User: How does a binder grip a mostly helical surface where greasy side chains lie among acidic ones, which are costly to bury without a polar partner? My target is an acyl carrier protein from Cytophagales, and my binder is a nanobody.

Target: MGSYSKLRKIIHVFHLYGINLLGKRKYDNFYQELKMDKVFVLGLIFELELVTKNQLNDEDAYSAQVPAYIIEKLIK

Starting nanobody: EVQLLESGGGEVQPGGSLRLSCAASGFTVSSYLMSWYRQAPGKQREWVSTINYRGSTFYAESVKGRFTISRDNAKNTLYLQMSSLRAEDTAVYYCARFVFPLLSPPPGAEAVWGQGTLVTVKP

In silico complex, binder last:
Amino acid sequence: MGSYSKLRKIIHVFHLYGINLLGKRKYDNFYQELKMDKVFVLGLIFELELVTKNQLNDEDAYSAQVPAYIIEKLIK
Amino acid sequence: EVQLLESGGGEVQPGGSLRLSCAASGFTVSSYLMSWYRQAPGKQREWVSTINYRGSTFYAESVKGRFTISRDNAKNTLYLQMSSLRAEDTAVYYCARFVFPLLSPPPGAEAVWGQGTLVTVKP
Repeated sequence: MGSYSKLRKIIHVFHLYGINLLGKRKYDNFYQELKMDKVFVLGLIFELELVTKNQLNDEDAYSAQVPAYIIEKLIK
Repeated sequence: EVQLLESGGGEVQPGGSLRLSCAASGFTVSSYLMSWYRQAPGKQREWVSTINYRGSTFYAESVKGRFTISRDNAKNTLYLQMSSLRAEDTAVYYCARFVFPLLSPPPGAEAVWGQGTLVTVKP
């Protein structure tokens, strides 16, 4: 899967969760700024893994605080 | 009908152990993110632990190293092994299955909660 196609799918999934990735918004903290419960962040990661056919290791999934971090790990 | 039924709660001394069970019917636990939550009197329900579709496990900081989530796919049952219990662990414990936007279950499906099982850690 090419990076452009992956990124388009990533953006779509974030939008399903109500998360806008424009500009600095990709650095908003899931918990402090976006007010998400842990289970929904883990669900978001699961759904992103599904559409990108890539996986975060458990430490990255546990420690992720902002969308940009997850995107960086899944694009490669 | 989709149902979750918790059991295994009870009274225990500080430092003690309990194993909670959550029997699921109407769906396959290994196909979903399954979680444990707890609610102490007068407090909001809080996340405790999650096991994902791959079997990866995640824990709230307050329970990490003391609690272990697991599942038995043959029995379609979720478990929470609790050890080194403390007074602040006293709560009603719930298992839960959540709905996520991309992997929506069939129409009419929603988040499923069990009725809860009380854990009391004696002073």

Reply: It has to match both shape and polarity, and comparing mutants shows where each matters. All structures here, and all verdicts on whether binding rises, falls or holds, are computed rather than measured. Each mutant is built on the running best and compared with it, and numbering is sequential along each chain, with no antibody scheme.

User: Is predicted binding lower or higher after Phe58Tyr in the nanobody?

Reply: Lower, so the start remains the running best. In CDR2, Phe58 rests against the target's Leu42, Asp58, Ala61 and Tyr62. Tyrosine keeps these neighbours except Asp58. Its added hydroxyl may be awkward to accommodate where a plain ring fits.

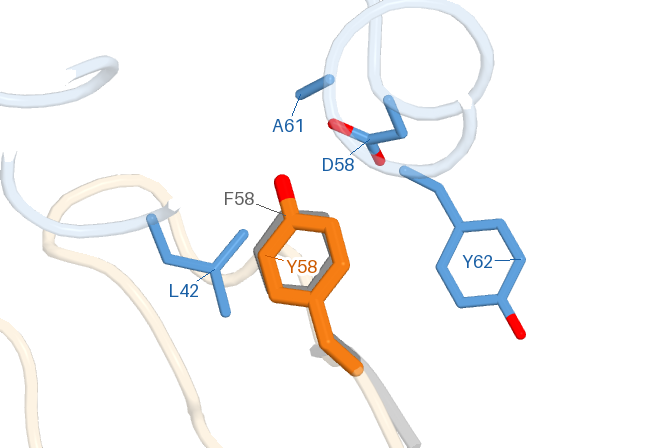
Phe58Tyr, with the old side chain gray, the new one orange, and target Leu42, Asp58, Ala61 and Tyr62 blue. The close-ups each come from a single predicted structure, whose polar contacts are dashed; only those that persist from model to model count as bonds in the text.

User: Up, down or flat: how does Arg54Ser affect binding?

Reply: Down, and steeply, in the prediction. Arg54 in CDR2 forms a salt bridge with target Glu49 and hydrogen bonds to target Gln55 and the backbone of Leu56. Serine makes no lasting contact, presumably because it has neither the reach nor the charge. Arginine stays.

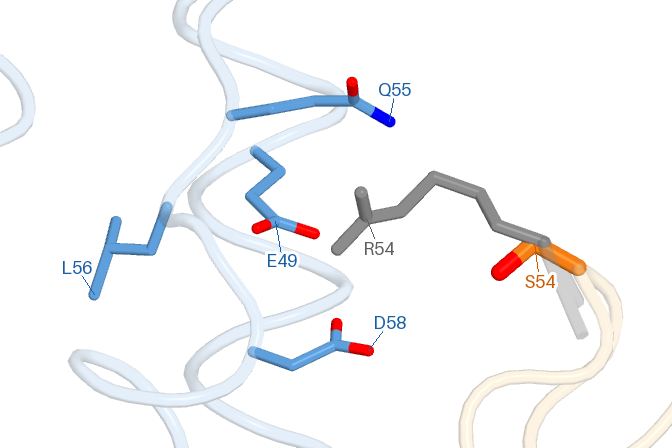
Arg54Ser beside target Glu49, Gln55, Leu56 and Asp58.

User: Does Leu33Pro/Tyr53His disrupt association with the target?

Reply: Yes, severe disruption is predicted, and both edits are dropped. Leu33 in CDR1 only grazes target Val39, Leu42 and Gly43, while Tyr53 in CDR2 lies against target Phe46 and hydrogen bonds to Glu49. The mutant cannot be placed reliably on the target. Proline might distort the backbone at 33, or histidine might replace tyrosine poorly, but the effects cannot be separated.

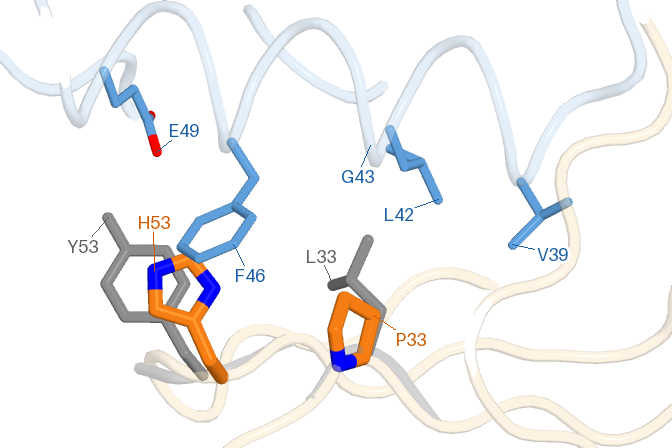
Leu33Pro/Tyr53His laid onto the earlier design's pose, near target Val39, Leu42, Gly43, Phe46 and Glu49.

User: Would Leu102Trp/Leu103Asp hurt how the nanobody sticks?

Reply: Yes, it is predicted to hurt badly, so both CDR3 leucines stay. Leu102 touches target Leu16 and Glu47, Leu103 touches target Phe46 and Leu50, and both hydrogen bond to Glu47 through their backbones. No dependable binding arrangement emerges for the mutant. Tryptophan may be too bulky, and aspartate would bring negative charge close to that glutamate.

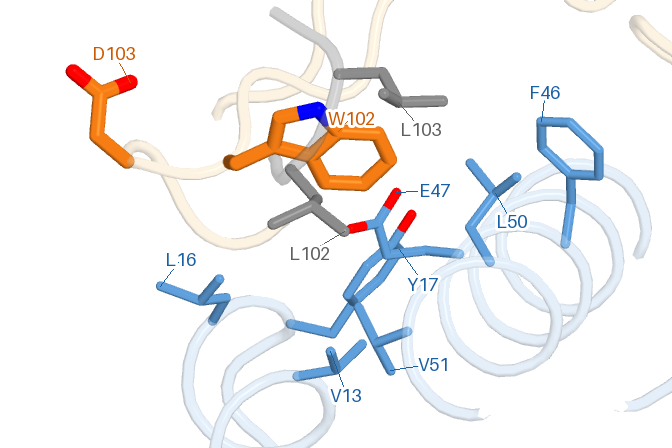
Leu102Trp/Leu103Asp with target residues including Leu16, Phe46, Glu47 and Leu50.

User: Does Leu33Phe represent an improvement in binding?

Reply: Yes, a predicted improvement, and it becomes the running best. Where leucine hardly reaches the target, phenylalanine settles against its Leu42, Gly43 and Phe46. Glycine has no side chain, so it probably leaves a hollow on the helix that the larger ring fills. The gain comes even though binder Phe58 loses target Ala61 and binder Leu103 loses target Phe46.

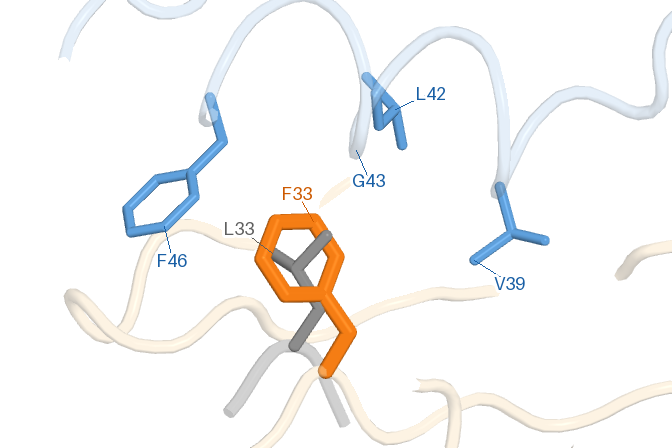
Leu33Phe facing target Val39, Leu42, Gly43 and Phe46.

User: Is binding lower or higher after Pro106Ser?

Reply: Neither; it is computed to be essentially the same. Neither proline nor serine at this CDR3 position holds a contact with the target, which may explain the tolerance. Binder Leu102 picks up target Leu50 without evident benefit, and the edit is not carried forward.

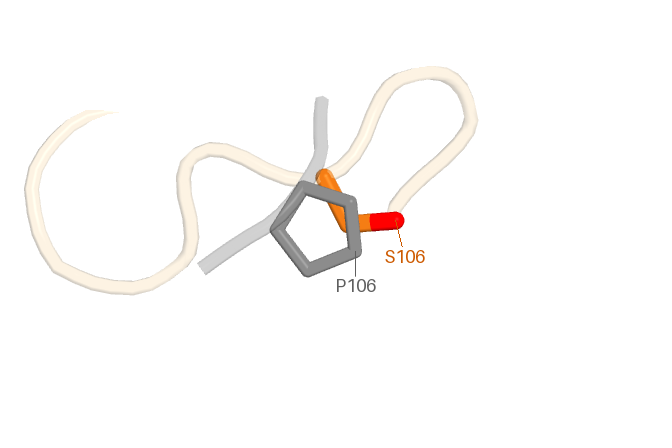
Pro106Ser, with no target residue close enough to be drawn.

User: Up, down or flat for Arg54His/Leu103Asn?

Reply: Down, by prediction, so the running best stands. There, Arg54 lies along target Phe46 and Gln55 and pairs with Glu49, whereas histidine retains only Phe46. Asparagine at 103 preserves the backbone hydrogen bond to target Glu47 but gives up the contact with Leu50. The lost salt bridge, the lost nonpolar contact or both could be responsible.

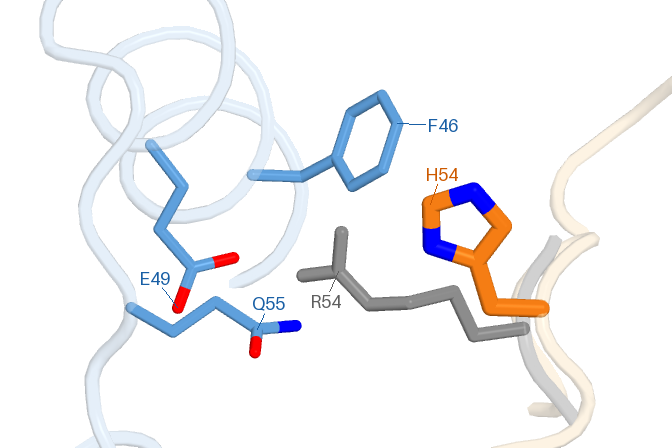
The Arg54His edit near target Phe46, Glu49 and Gln55.

User: Does Ser35Met/Arg54Asn disrupt association?

Reply: Yes, modelled association suffers greatly, and the pair is set aside. Ser35 in CDR1 just brushes target Val39, and Arg54 supplies the salt bridge to target Glu49. The mutant's position on the target is uncertain, so its contacts are unknown. Losing arginine is a plausible cause, given Arg54Ser, though methionine could also crowd the interface.

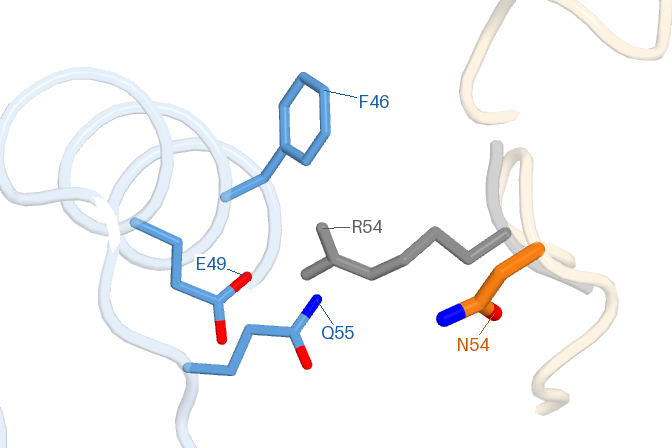
The Arg54Asn edit with target Phe46, Glu49 and Gln55.

User: Would Thr50Arg hurt the nanobody's hold?

Reply: Yes, it is expected to hurt a great deal. Thr50 in CDR2 sits against target Leu42, and with arginine there is no trustworthy model of the complex. Binder Phe33 and Phe58 touch the same leucine, so a long, charged side chain probably finds little room and poor solvation. Threonine is kept.

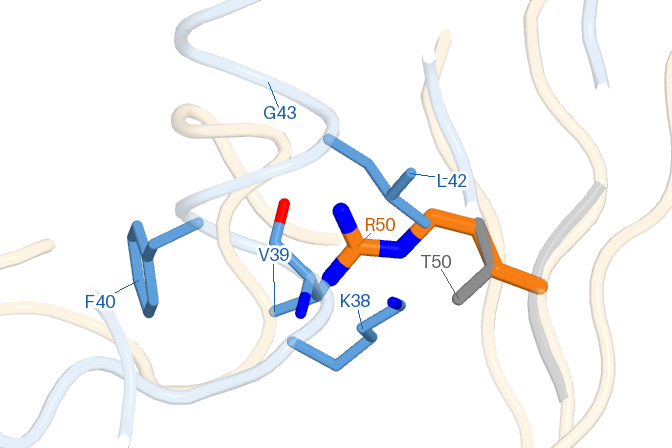
Thr50Arg laid onto the earlier design's pose, among target Lys38, Val39, Phe40, Leu42 and Gly43.

User: Is Leu102His an improvement?

Reply: No, it is a large predicted regression, and leucine stays. In the running best, Leu102 nestles among target Val13, Leu16, Glu47 and Val51. Histidine still touches Glu47 and keeps the backbone hydrogen bond, but loses the aliphatic partners. This suggests that the pocket needs a well-fitting nonpolar side chain as well as the backbone bond.

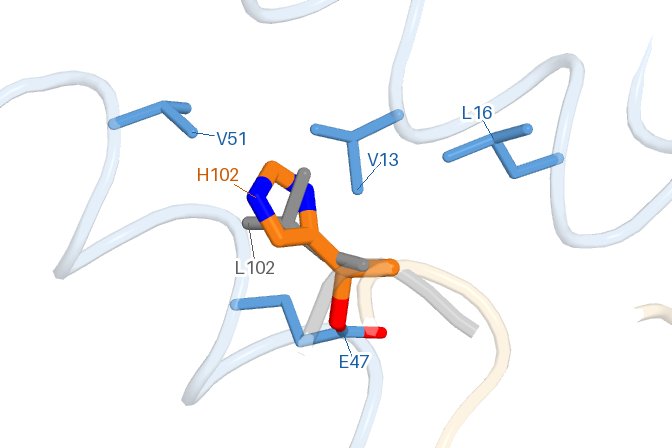
Leu102His among target Val13, Leu16, Glu47 and Val51.

User: Is binding lower or higher after Pro107Gly/Gly108Glu?

Reply: Higher, as computed, and both edits join Leu33Phe in the running best. Neither CDR3 position has a stable target contact before or after, so direct contacts do not explain it. Nearby, binder Glu110 comes to rest on target Phe40. The loop may be settling differently, but neither edit can be credited alone.

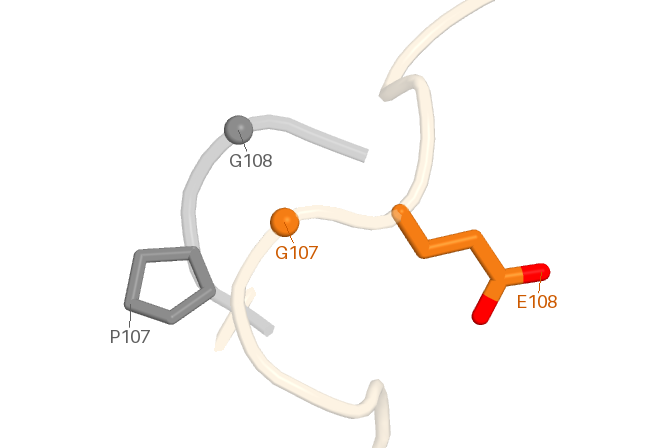
Pro107Gly/Gly108Glu, with the old binder laid onto the new pose and no target residue near enough to draw.

User: Does Thr50Glu/Leu103Phe send binding up, send it down or leave it flat?

Reply: Far down in the prediction, so neither edit is kept. The local contacts reveal little: position 50 still meets target Leu42, and 103 still meets target Leu50 and bonds to Glu47. Elsewhere, binder Glu61 loses its hydrogen bond to target Tyr62, and binder Phe100 loses target Tyr17. A penalty for charge at 50 would agree with Thr50Arg, although the larger ring at 103 may also contribute.

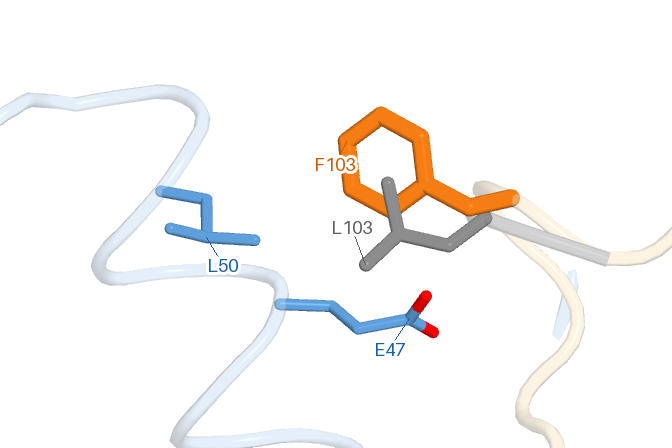
The Leu103Phe edit beside target Glu47 and Leu50.

User: Does Arg54Tyr/Phe100Arg disrupt association?

Reply: Yes, it is predicted to do so heavily, leaving the running best unchanged. Phe100 in CDR3 spans target Tyr17, Val39, Phe40, Gly43 and Glu47, while Arg54 pairs with target Glu49. The mutant yields no convincing bound structure. It removes both a broadly engaged ring and a salt-bridging charge, and either loss might suffice.

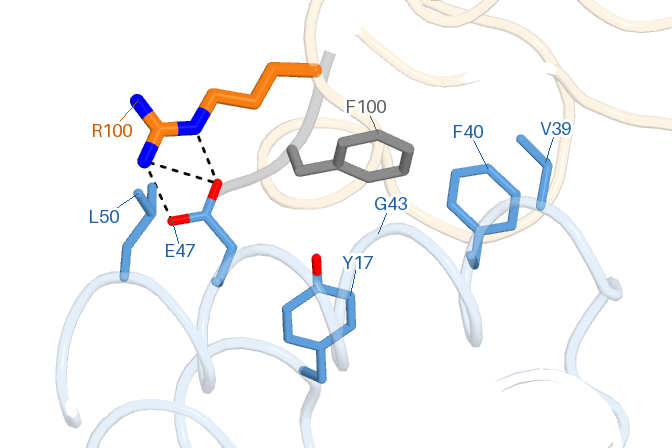
The Phe100Arg edit with target Tyr17, Val39, Phe40, Gly43, Glu47 and Leu50.

User: Would Pro101Tyr/Leu103Gly hurt how it sticks?

Reply: Yes, it is predicted to hurt, and the pair is discarded. Pro101 leans on target Leu16 and Tyr17, whereas tyrosine merely skims Glu47. Glycine at 103 loses target Leu50 and the backbone bond to Glu47. Other contacts shuffle, with binder Pro106 reaching target Tyr17 as binder Phe100 leaves it. Removing a rigid proline and adding a flexible glycine may reshape CDR3.

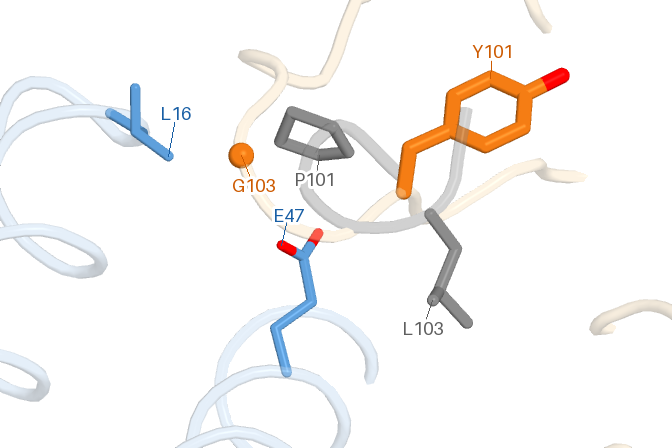
Pro101Tyr/Leu103Gly near target Leu16 and Glu47, with the old binder laid onto the new pose.

User: Does Phe100Arg on its own improve binding?

Reply: No, the model shows a major regression, so phenylalanine remains. Arginine gains a salt bridge to target Glu47 but abandons the ring's contacts with Tyr17, Val39, Phe40 and Gly43. Its neighbours shift too: binder Pro101 loses target Leu16, and binder Leu102 loses target Val51 and its backbone bond to Glu47. Apparently a new charge pair cannot repay the lost packing, especially when the backbone already gives that glutamate partners.

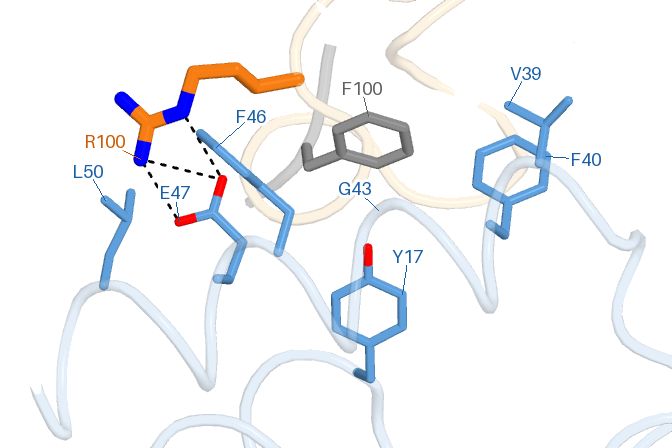
Phe100Arg among target residues including Tyr17, Val39, Phe40, Gly43 and Glu47.

User: Is binding lower or higher after Glu110Met?

Reply: Neither; predicted binding is about the same, and glutamate is retained. Both side chains touch target Phe40 from CDR3. Since a charged and a nonpolar residue serve equally well, this contact is probably peripheral.

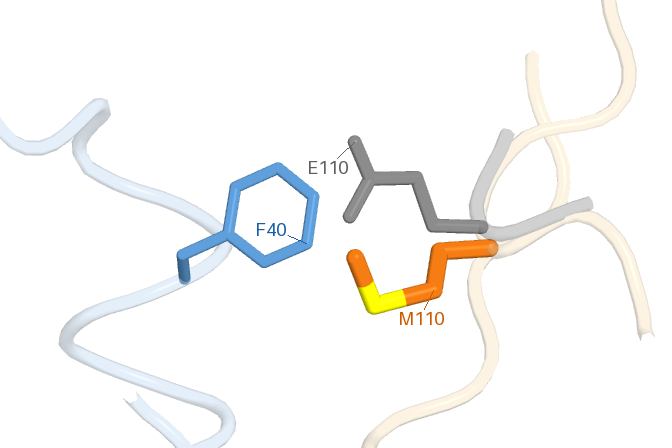
Glu110Met next to target Phe40.

User: Up, down or flat: what does Tyr53Pro/Glu108Arg do?

Reply: Up, according to the prediction, making this mutant the running best. Proline at 53 touches target Phe46 just as tyrosine does, and position 108 has no persistent contact with either charge. Binder Ala109 replaces Glu110 against target Phe40, while binder Leu102 loses target Val13. These contacts offer no clear explanation. Proline might stiffen CDR2, or arginine might suit the site's acidic residues from a distance, but neither edit is tested alone.

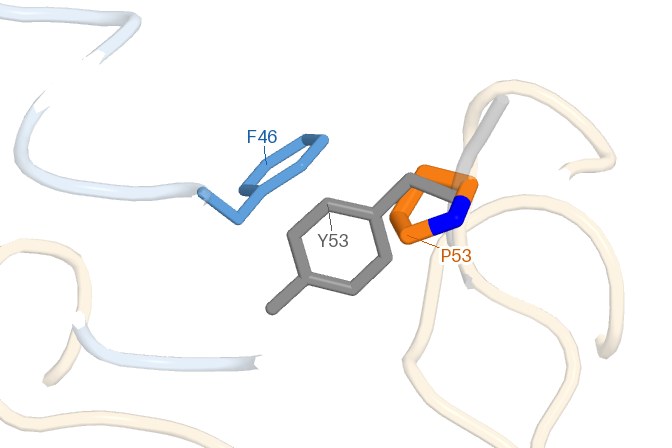
The Tyr53Pro edit beside target Phe46.

User: Which design ranks highest overall?

Reply: That one, which differs from the start by Leu33Phe/Tyr53Pro/Pro107Gly/Gly108Arg. Its predicted binding is far better than the start's, and its interface is modelled with confidence.

Its sequence: EVQLLESGGGEVQPGGSLRLSCAASGFTVSSYFMSWYRQAPGKQREWVSTINPRGSTFYAESVKGRFTISRDNAKNTLYLQMSSLRAEDTAVYYCARFVFPLLSPPGRAEAVWGQGTLVTVKP

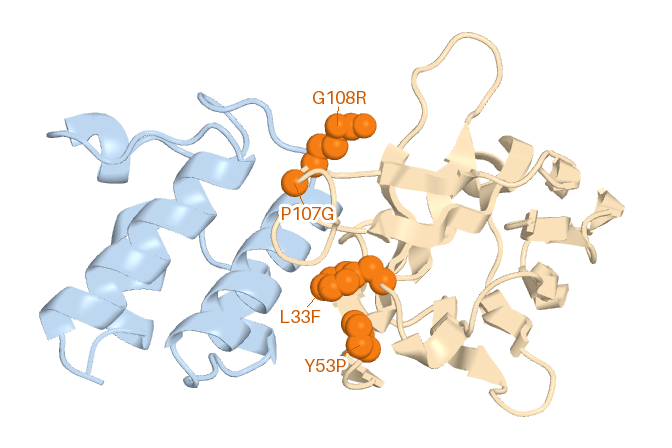
The whole final complex, with the target pale blue, the binder pale orange and the side chains that differ from the start as orange spheres.

User: So what does this target want from a binder?

Reply: The predictions favor nonpolar cover for the helix carrying target Val39, Phe40, Leu42, Gly43 and Phe46. That means phenylalanines at binder positions 33, 58 and 100, with a small, uncharged threonine at 50. They also favor leucine at 102, against target Leu16 and Val51. Binder Pro101 and Leu103 look worth keeping, though they are only changed alongside other edits.

For the acidic residues, the favored partners are binder Arg54 for target Glu49, and the binder's backbone at 102 and 103 for target Glu47. Binder positions 53, 106 to 108 and 110 leave room for variation. The predictions argue against shortening Arg54, adding a hydroxyl to Phe58, putting charge at 50 or 100, and making 102 polar, even when a salt bridge is gained or a hydrogen bond survives.